# A minibinder against a DUF3293 domain-containing protein

The surface covered by the binder comprised one side of a helix, an adjoining strand and nearby loops of a DUF3293 domain-containing protein from Verrucomicrobiaceae. The 72-residue minibinder met it mainly through its third strand.

Target sequence: MVIPQEYLTTVFQIPGAFTAFPPSFAIITAWNPMDRPATRRENDLADEALRRSLELRQLPYLRVTGCSPDLSHREPGWGARLSKPEAIRLGKRFGQRAIWWVENDELILVMCEDGNETPLGSFQLRVRRTS

Starting binder: MTEEQIRIIAKLLGSNEPVKRVALERGYDEESGSYVEKFIIVTEDGWINVFKKEKLSPEAIKVVEELKKELQ

Computed backbone of the complex, before any changes:
Amino acid sequence: MVIPQEYLTTVFQIPGAFTAFPPSFAIITAWNPMDRPATRRENDLADEALRRSLELRQLPYLRVTGCSPDLSHREPGWGARLSKPEAIRLGKRFGQRAIWWVENDELILVMCEDGNETPLGSFQLRVRRTS
Amino acid sequence: MTEEQIRIIAKLLGSNEPVKRVALERGYDEESGSYVEKFIIVTEDGWINVFKKEKLSPEAIKVVEELKKELQ
Repeated sequence: MVIPQEYLTTVFQIPGAFTAFPPSFAIITAWNPMDRPATRRENDLADEALRRSLELRQLPYLRVTGCSPDLSHREPGWGARLSKPEAIRLGKRFGQRAIWWVENDELILVMCEDGNETPLGSFQLRVRRTS
Repeated sequence: MTEEQIRIIAKLLGSNEPVKRVALERGYDEESGSYVEKFIIVTEDGWINVFKKEKLSPEAIKVVEELKKELQ
């Protein structure tokens, strides 16, 4: 499977100080399923549906926006303290080819179809503040 | 807040992270088929924690209500 370069170079915008790291969490987007551009309205509706799915699981969740390194392209998403298998299933439900997994600051790209994992180094080094 | 109250919040959230905001919202809950009240607790790092008020102990409700007042 060929992994798009965009997935390998993503940086993340987080609204808070992000001073406390949970042991593990996932980052999932609902925008542009199957890597096909959708309208802003369609993306906003999918994003809210993902948020509600996380709320129904009664797990903490966090706004996380995946971005190109120059921040010119942004896809809103959610960090969530759910298991890796649950994150994969949720990514599939929203038509995503991949989710990100963060464990003890290691960022891992996880392909939803086959579970293939690509380590990407430190998550902290890819964080951009939005204060 | 007292040390005891801080500990109750930390246990509820599973974290010692400071709380930035508490809101109480009312809405239709599909799971139960009725209106419910929910506390929405947002931490300084932005983590959102949602609890149905009816699922919380009276002690937890009191502490969360007190925290909500303190942050307003």

All structures and effects on binding were a model's predictions, presumably reasonable but never measured. Each mutant was made from, and compared with, the best design so far, called the parent sequence.

## The third strand and its flanks

The first mutant combined Glu31Leu, Gly46Leu and Ile48Leu. Glu31 had no steady target contact, Gly46 grazed target Tyr61 and Leu62, and Ile48 lay against Tyr61 and shared a backbone hydrogen bond with it. Computed binding went down sharply. The model could not place the binder reliably, and no single edit could be blamed.

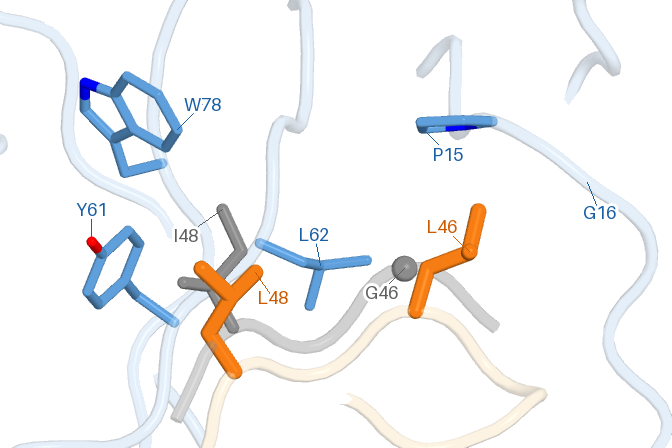
Ile48Leu and Gly46Leu near target Tyr61 and Leu62, with old side chains gray, new ones orange and target residues blue. In every panel, a dashed line is a polar contact in that particular model; only those that persist from model to model count as bonds in the text.

Ile48Asn alone changed the same partner of target Tyr61. The calculation strongly disfavored it. Again no dependable pose emerged, perhaps because this parent needed the nonpolar contact to hold the strands together.

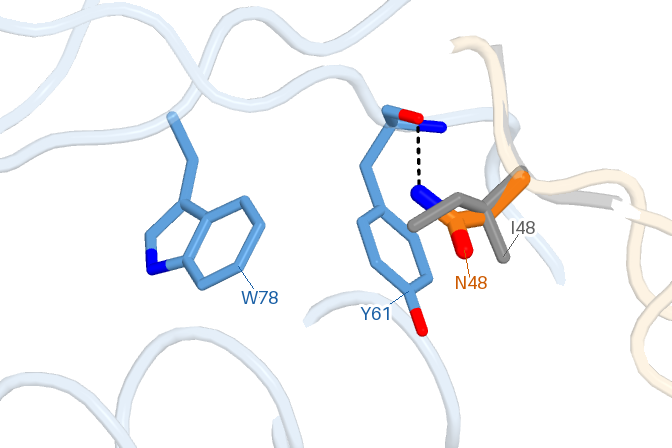
Ile48Asn beside target Tyr61 and Trp78.

The next mutant joined Lys38Tyr, Ile48Asn and Lys52Tyr. Lys38 had formed a salt bridge with target Glu55, Ile48 had paired with Tyr61, and Lys52 had lacked a steady partner. Far superior by the score, this became the parent sequence.

In a shifted pose, binder Tyr38 hydrogen-bonded to target Arg52 and Glu55 and rested on Glu55 and Leu56. Tyr52 lay against target Leu56 and Gln58, bonding to the backbone of the former and, through its own backbone, to the latter. Asn48 kept the Tyr61 contacts and added a side-chain bond to its backbone. Binder Ile40 gained contact with Glu55 and Val50 with Gln58, while Asp45 lost bonds to target Phe18 and Thr19. The tyrosines plausibly anchored the helix end well enough to accommodate Asn48, though neither was tested alone.

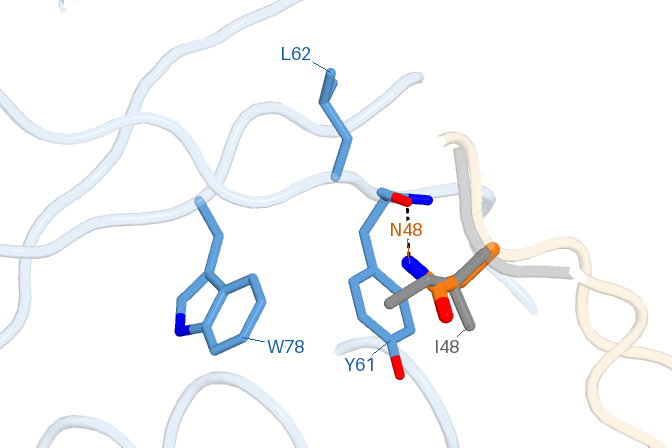
Ile48Asn with target Tyr61, Leu62 and Trp78.

Glu30Gly, Asp45Thr and Val50Ile came together. Glu30 had no lasting contact, the Asp45 backbone bonded to target Thr19, and Val50 sat among target Glu55, Gln58 and Tyr61. By the model, the mutant was much less likely to bind. Its placement was uncertain; crowding at position 50 was one possible cause, but the edits were not separated.

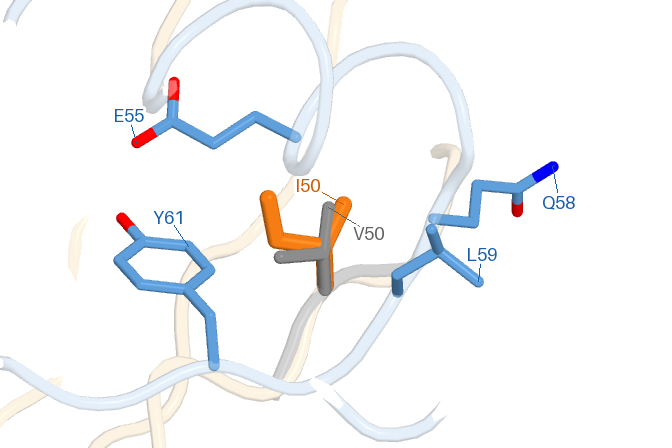
Val50Ile laid onto the parent's pose, among target Glu55, Gln58, Leu59 and Tyr61.

Another mutant carried Tyr28Val, Asp45Lys and Trp47Met. Tyr28 had brushed target Leu56, and Asp45 had bonded to Thr19. Trp47 had hydrogen-bonded to the target's Ala20 backbone while nestling among Pro22, Pro60, Tyr61, Leu62, Gly79, Ala80 and Arg81. The combination was predicted to be highly deleterious. No reliable pose remained. Loss of the broad indole ring was a natural suspect, although the other edits may have contributed.

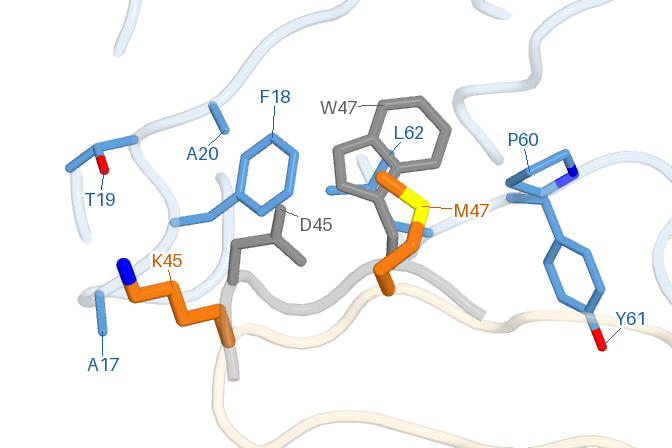
Trp47Met and Asp45Lys near target Phe18, Thr19, Ala20, Pro60 and Leu62.

Asn49Phe replaced a third-strand residue that only skimmed target Pro60. Computed binding went up, and the edit was carried forward. Phe49 settled against Pro60, probably because an aromatic face suits the nonpolar proline ring better than an amide does. Binder Trp47 lost its contact with Gly79.

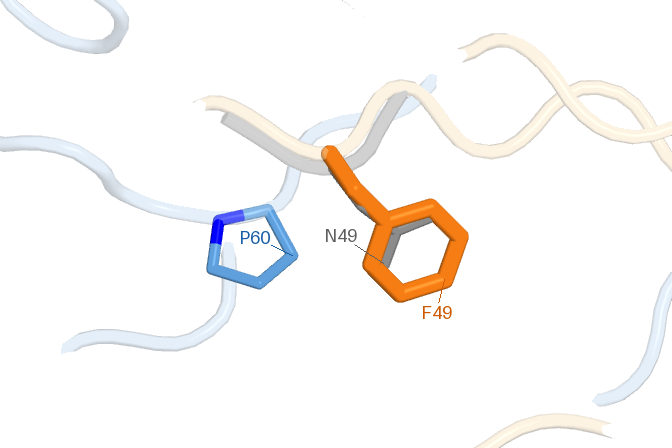
Asn49Phe next to target Pro60.

## The sheet facing the target helix

Glu25Tyr altered a first-strand residue in faint contact with target Arg52. The mutant was far inferior by the score. Tyr25 found no steady partner, and binder Tyr38 lost its Arg52 bond and Leu56 contact. Those losses may have outweighed new contacts from Asp45 to target Ala20 and from Trp47 to Gly79.

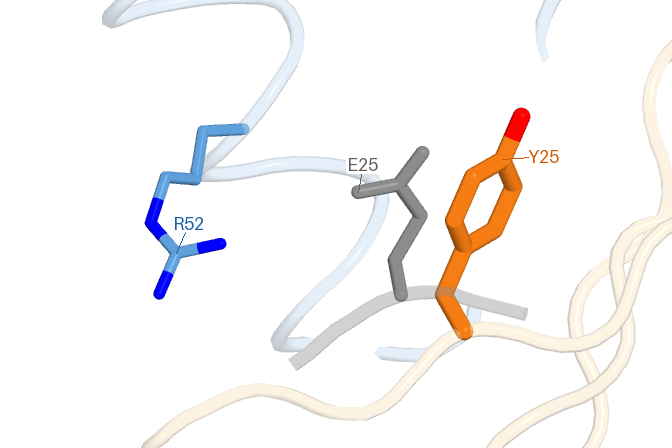
Glu25Tyr near target Arg52.

On the second strand, Val36Met lengthened a side chain that just reached target Leu56. The calculation disfavored it. Met36 made no persistent contact. The contacts explained little, though valine's preference for strands may have mattered.

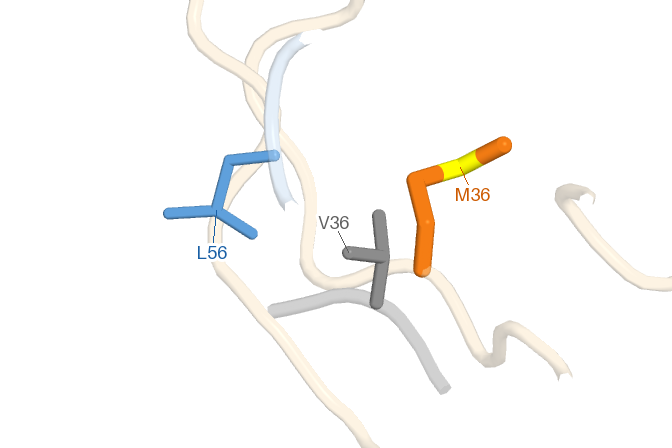
Val36Met near target Leu56.

Ile40Ala shortened a second-strand residue resting on target Glu55. Computed binding fell steeply. Ala40 no longer reached the target, and binder Tyr38 lost its bonds to Arg52 and Glu55 and its packing against Glu55, although Trp47 regained Gly79. Bulk at position 40 appeared to support the neighboring tyrosine.

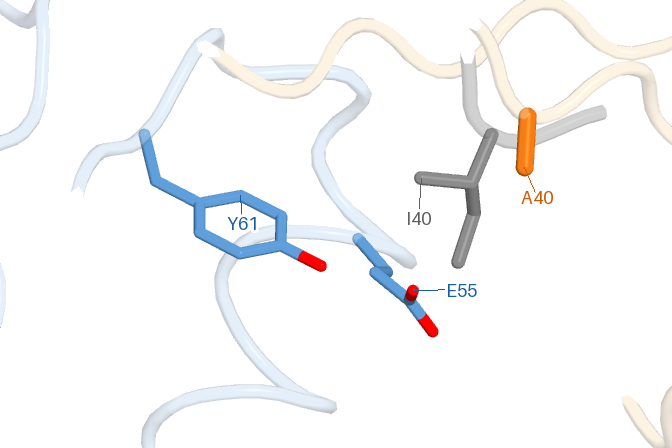
Ile40Ala with target Glu55 and Tyr61.

Tyr52Gln replaced the third-strand residue that bonded to the target's Leu56 backbone and contacted Gln58. The model judged this mutant less likely to bind. Gln52 kept the Gln58 contacts but not the Leu56 bond, suggesting that the reach of the tyrosine hydroxyl was useful.

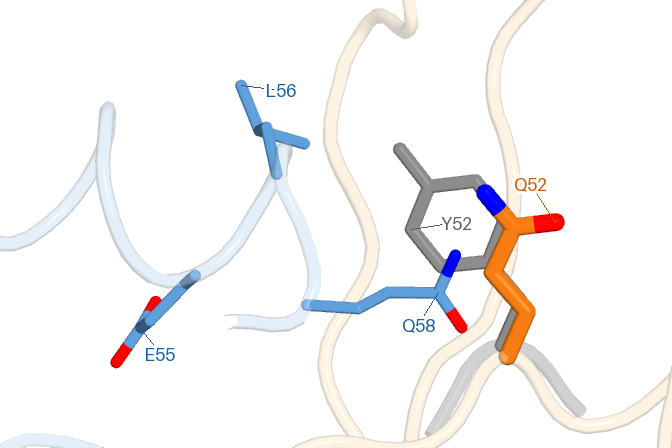
Tyr52Gln beside target Glu55, Leu56 and Gln58.

## The loops and the rim

Asp45Thr was next made alone, at the loop residue whose backbone bonded to target Thr19. It was predicted to be neutral and was not kept. Thr45 preserved that bond, which needs no particular side chain, and leaned on target Phe18, while binder Phe49 reached Arg81. This hinted that the earlier mutant containing Asp45Thr had suffered from its other edits.

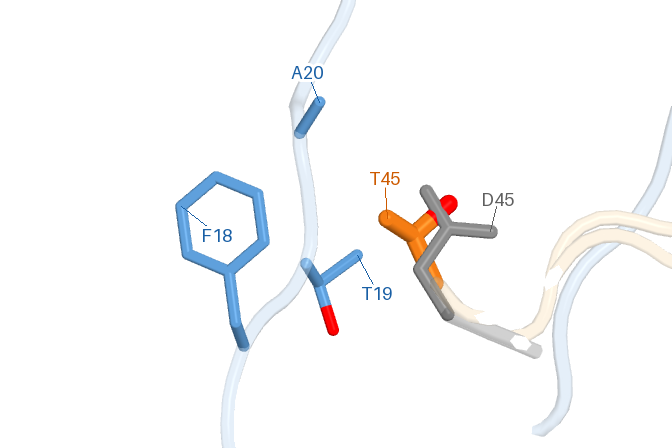
Asp45Thr beside target Phe18, Thr19 and Ala20.

Glu30Tyr changed a loop residue that, in this parent, lightly touched target Arg93. It was heavily disfavored by the calculation. Tyr30 had no stable contact, and binder Trp47 lost its bond to target Ala20. How the edit led to so large an effect was unclear.

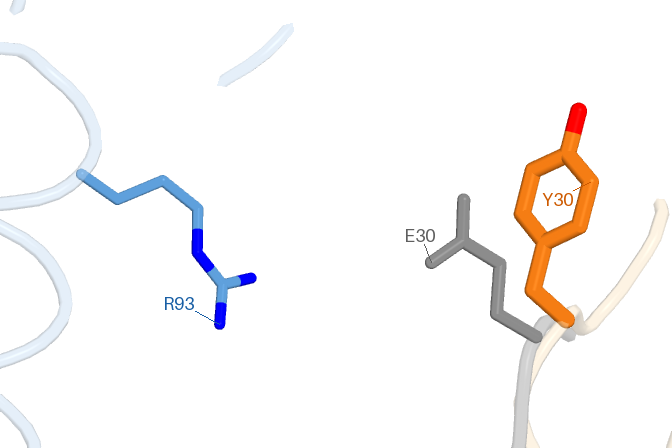
Glu30Tyr near target Arg93.

Glu25Gln removed the charge from the residue grazing target Arg52. Computed binding dropped a long way. Gln25 held no steady contact and, as with Tyr25, the bond from binder Tyr38 to Arg52 disappeared. Position 25 may therefore have acted indirectly, through the side chains around it.

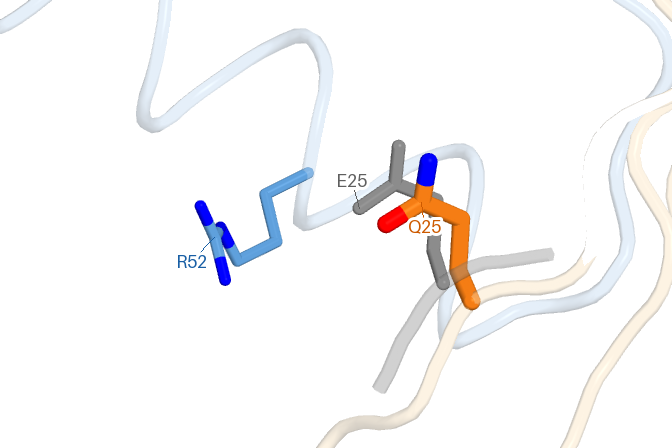
Glu25Gln near target Arg52.

## The helix end and the periphery

Val50Tyr put an aromatic ring where valine had met target Glu55, Gln58 and Tyr61. The predicted effect was severely deleterious. The binder had no trustworthy pose, consistent with too little room for a large side chain.

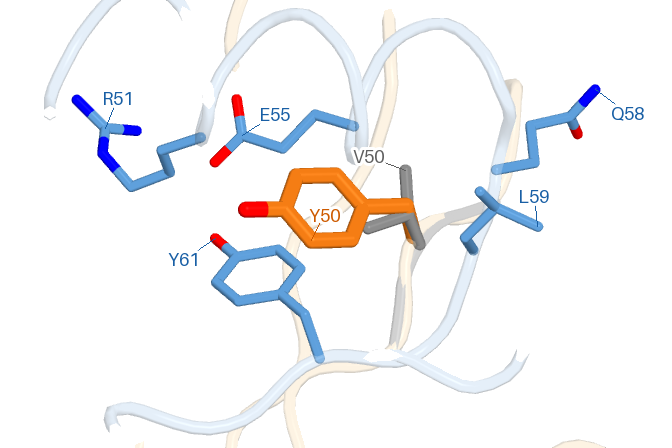
Val50Tyr laid onto the parent's pose, near target Arg51, Glu55, Gln58 and Tyr61.

Val50Pro put a cyclic residue against the same three target residues. It was superior by the score and entered the parent sequence. Pro50 touched Glu55, Gln58 and now Leu59 in place of Tyr61. Binder Phe49 gained contact with target Arg81, and Tyr52 with Leu56. The compact ring probably let its neighbors settle closer.

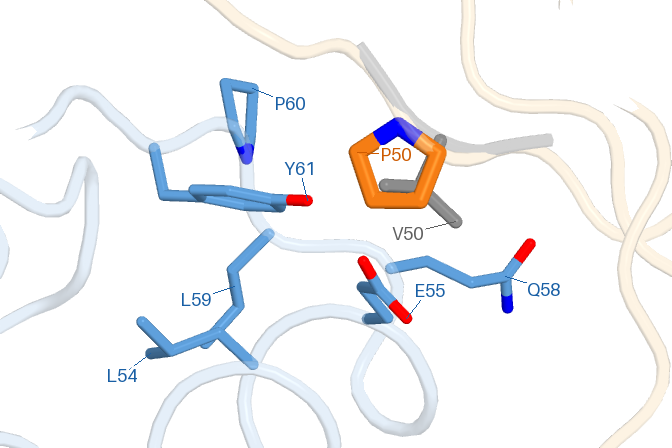
Val50Pro among target Glu55, Gln58, Leu59 and Tyr61.

Glu25Lys reversed the charge at the fringe of target Arg52. Computed binding was essentially unchanged, and Glu25 stayed. Lys25 formed a salt bridge with target Glu55 but approached the positive Arg51, effects that may have cancelled. In this parent, at least, position 25 did not need an acid.

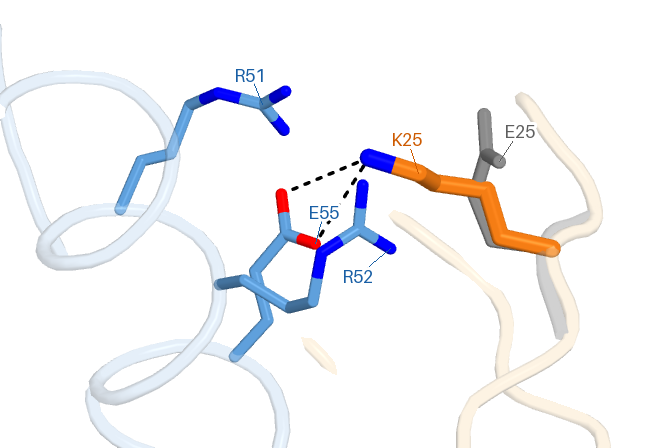
Glu25Lys with target Arg51, Arg52 and Glu55.

Glu17Ser changed a loop residue with no regular target contact. The calculation favored neither version, so the parent was retained. Ser17 also lacked a partner, which likely explained the indifference, although binder Phe49 lost touch with target Arg81.

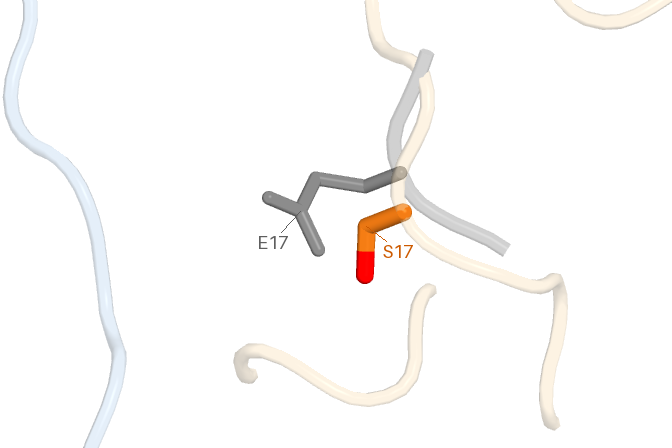
Glu17Ser, with no target residue close enough to draw.

Ile40Val trimmed the side chain lying on target Glu55. By the model, the mutant was about as likely to bind as its parent, and it was not adopted. Val40 still met Glu55, while binder Phe49 lost its Arg81 contact. Unlike alanine, valine apparently kept enough branched bulk.

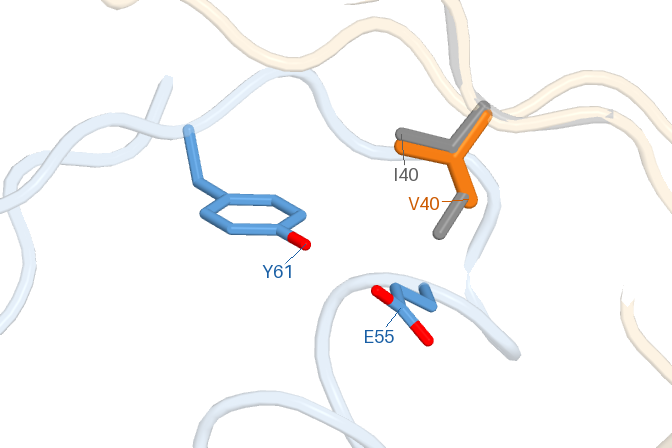
Ile40Val with target Glu55 and Tyr61.

## The interface as a whole

The best design carried Lys38Tyr, Ile48Asn, Asn49Phe, Val50Pro and Lys52Tyr. It was far superior to the start by the score, and its interface was predicted with confidence.

Final binder: MTEEQIRIIAKLLGSNEPVKRVALERGYDEESGSYVEYFIIVTEDGWNFPFYKEKLSPEAIKVVEELKKELQ

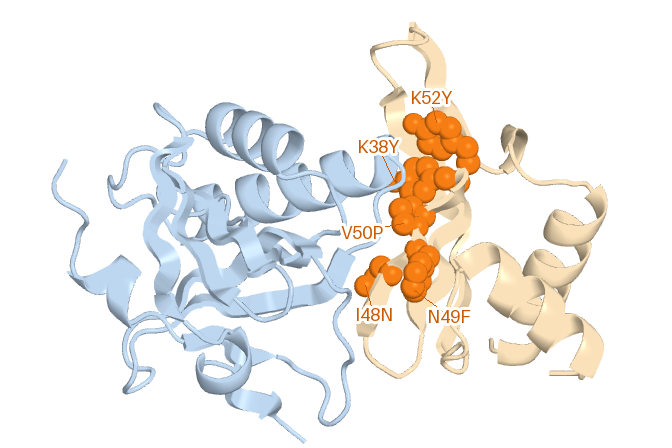
The final complex, with the target pale blue, the binder pale orange and side chains that differ from the start as orange spheres.

The predictions favored a binder strand paired with target Tyr61 and flanked by aromatic residues: Trp47 in the patch around target Pro22, Leu62 and Arg81, and Phe49 over Pro60. Asn48 suited the pairing only when accompanied by Tyr38 and Tyr52, which offered both rings and hydrogen bonds to target Glu55, Leu56 and Gln58. Beside that helix, the model preferred a compact proline at binder position 50 and a branched nonpolar residue, isoleucine or valine, at 40. Position 45 bonded through its backbone and accepted aspartate or threonine.

The calculations argued against tyrosine at 50, alanine at 40, glutamine at 52 and methionine at 36, and less directly against replacing Trp47. They also suggested caution at the rim, where tyrosine at 25 or 30 and glutamine at 25 carried large predicted costs even though the original glutamates hardly met the target.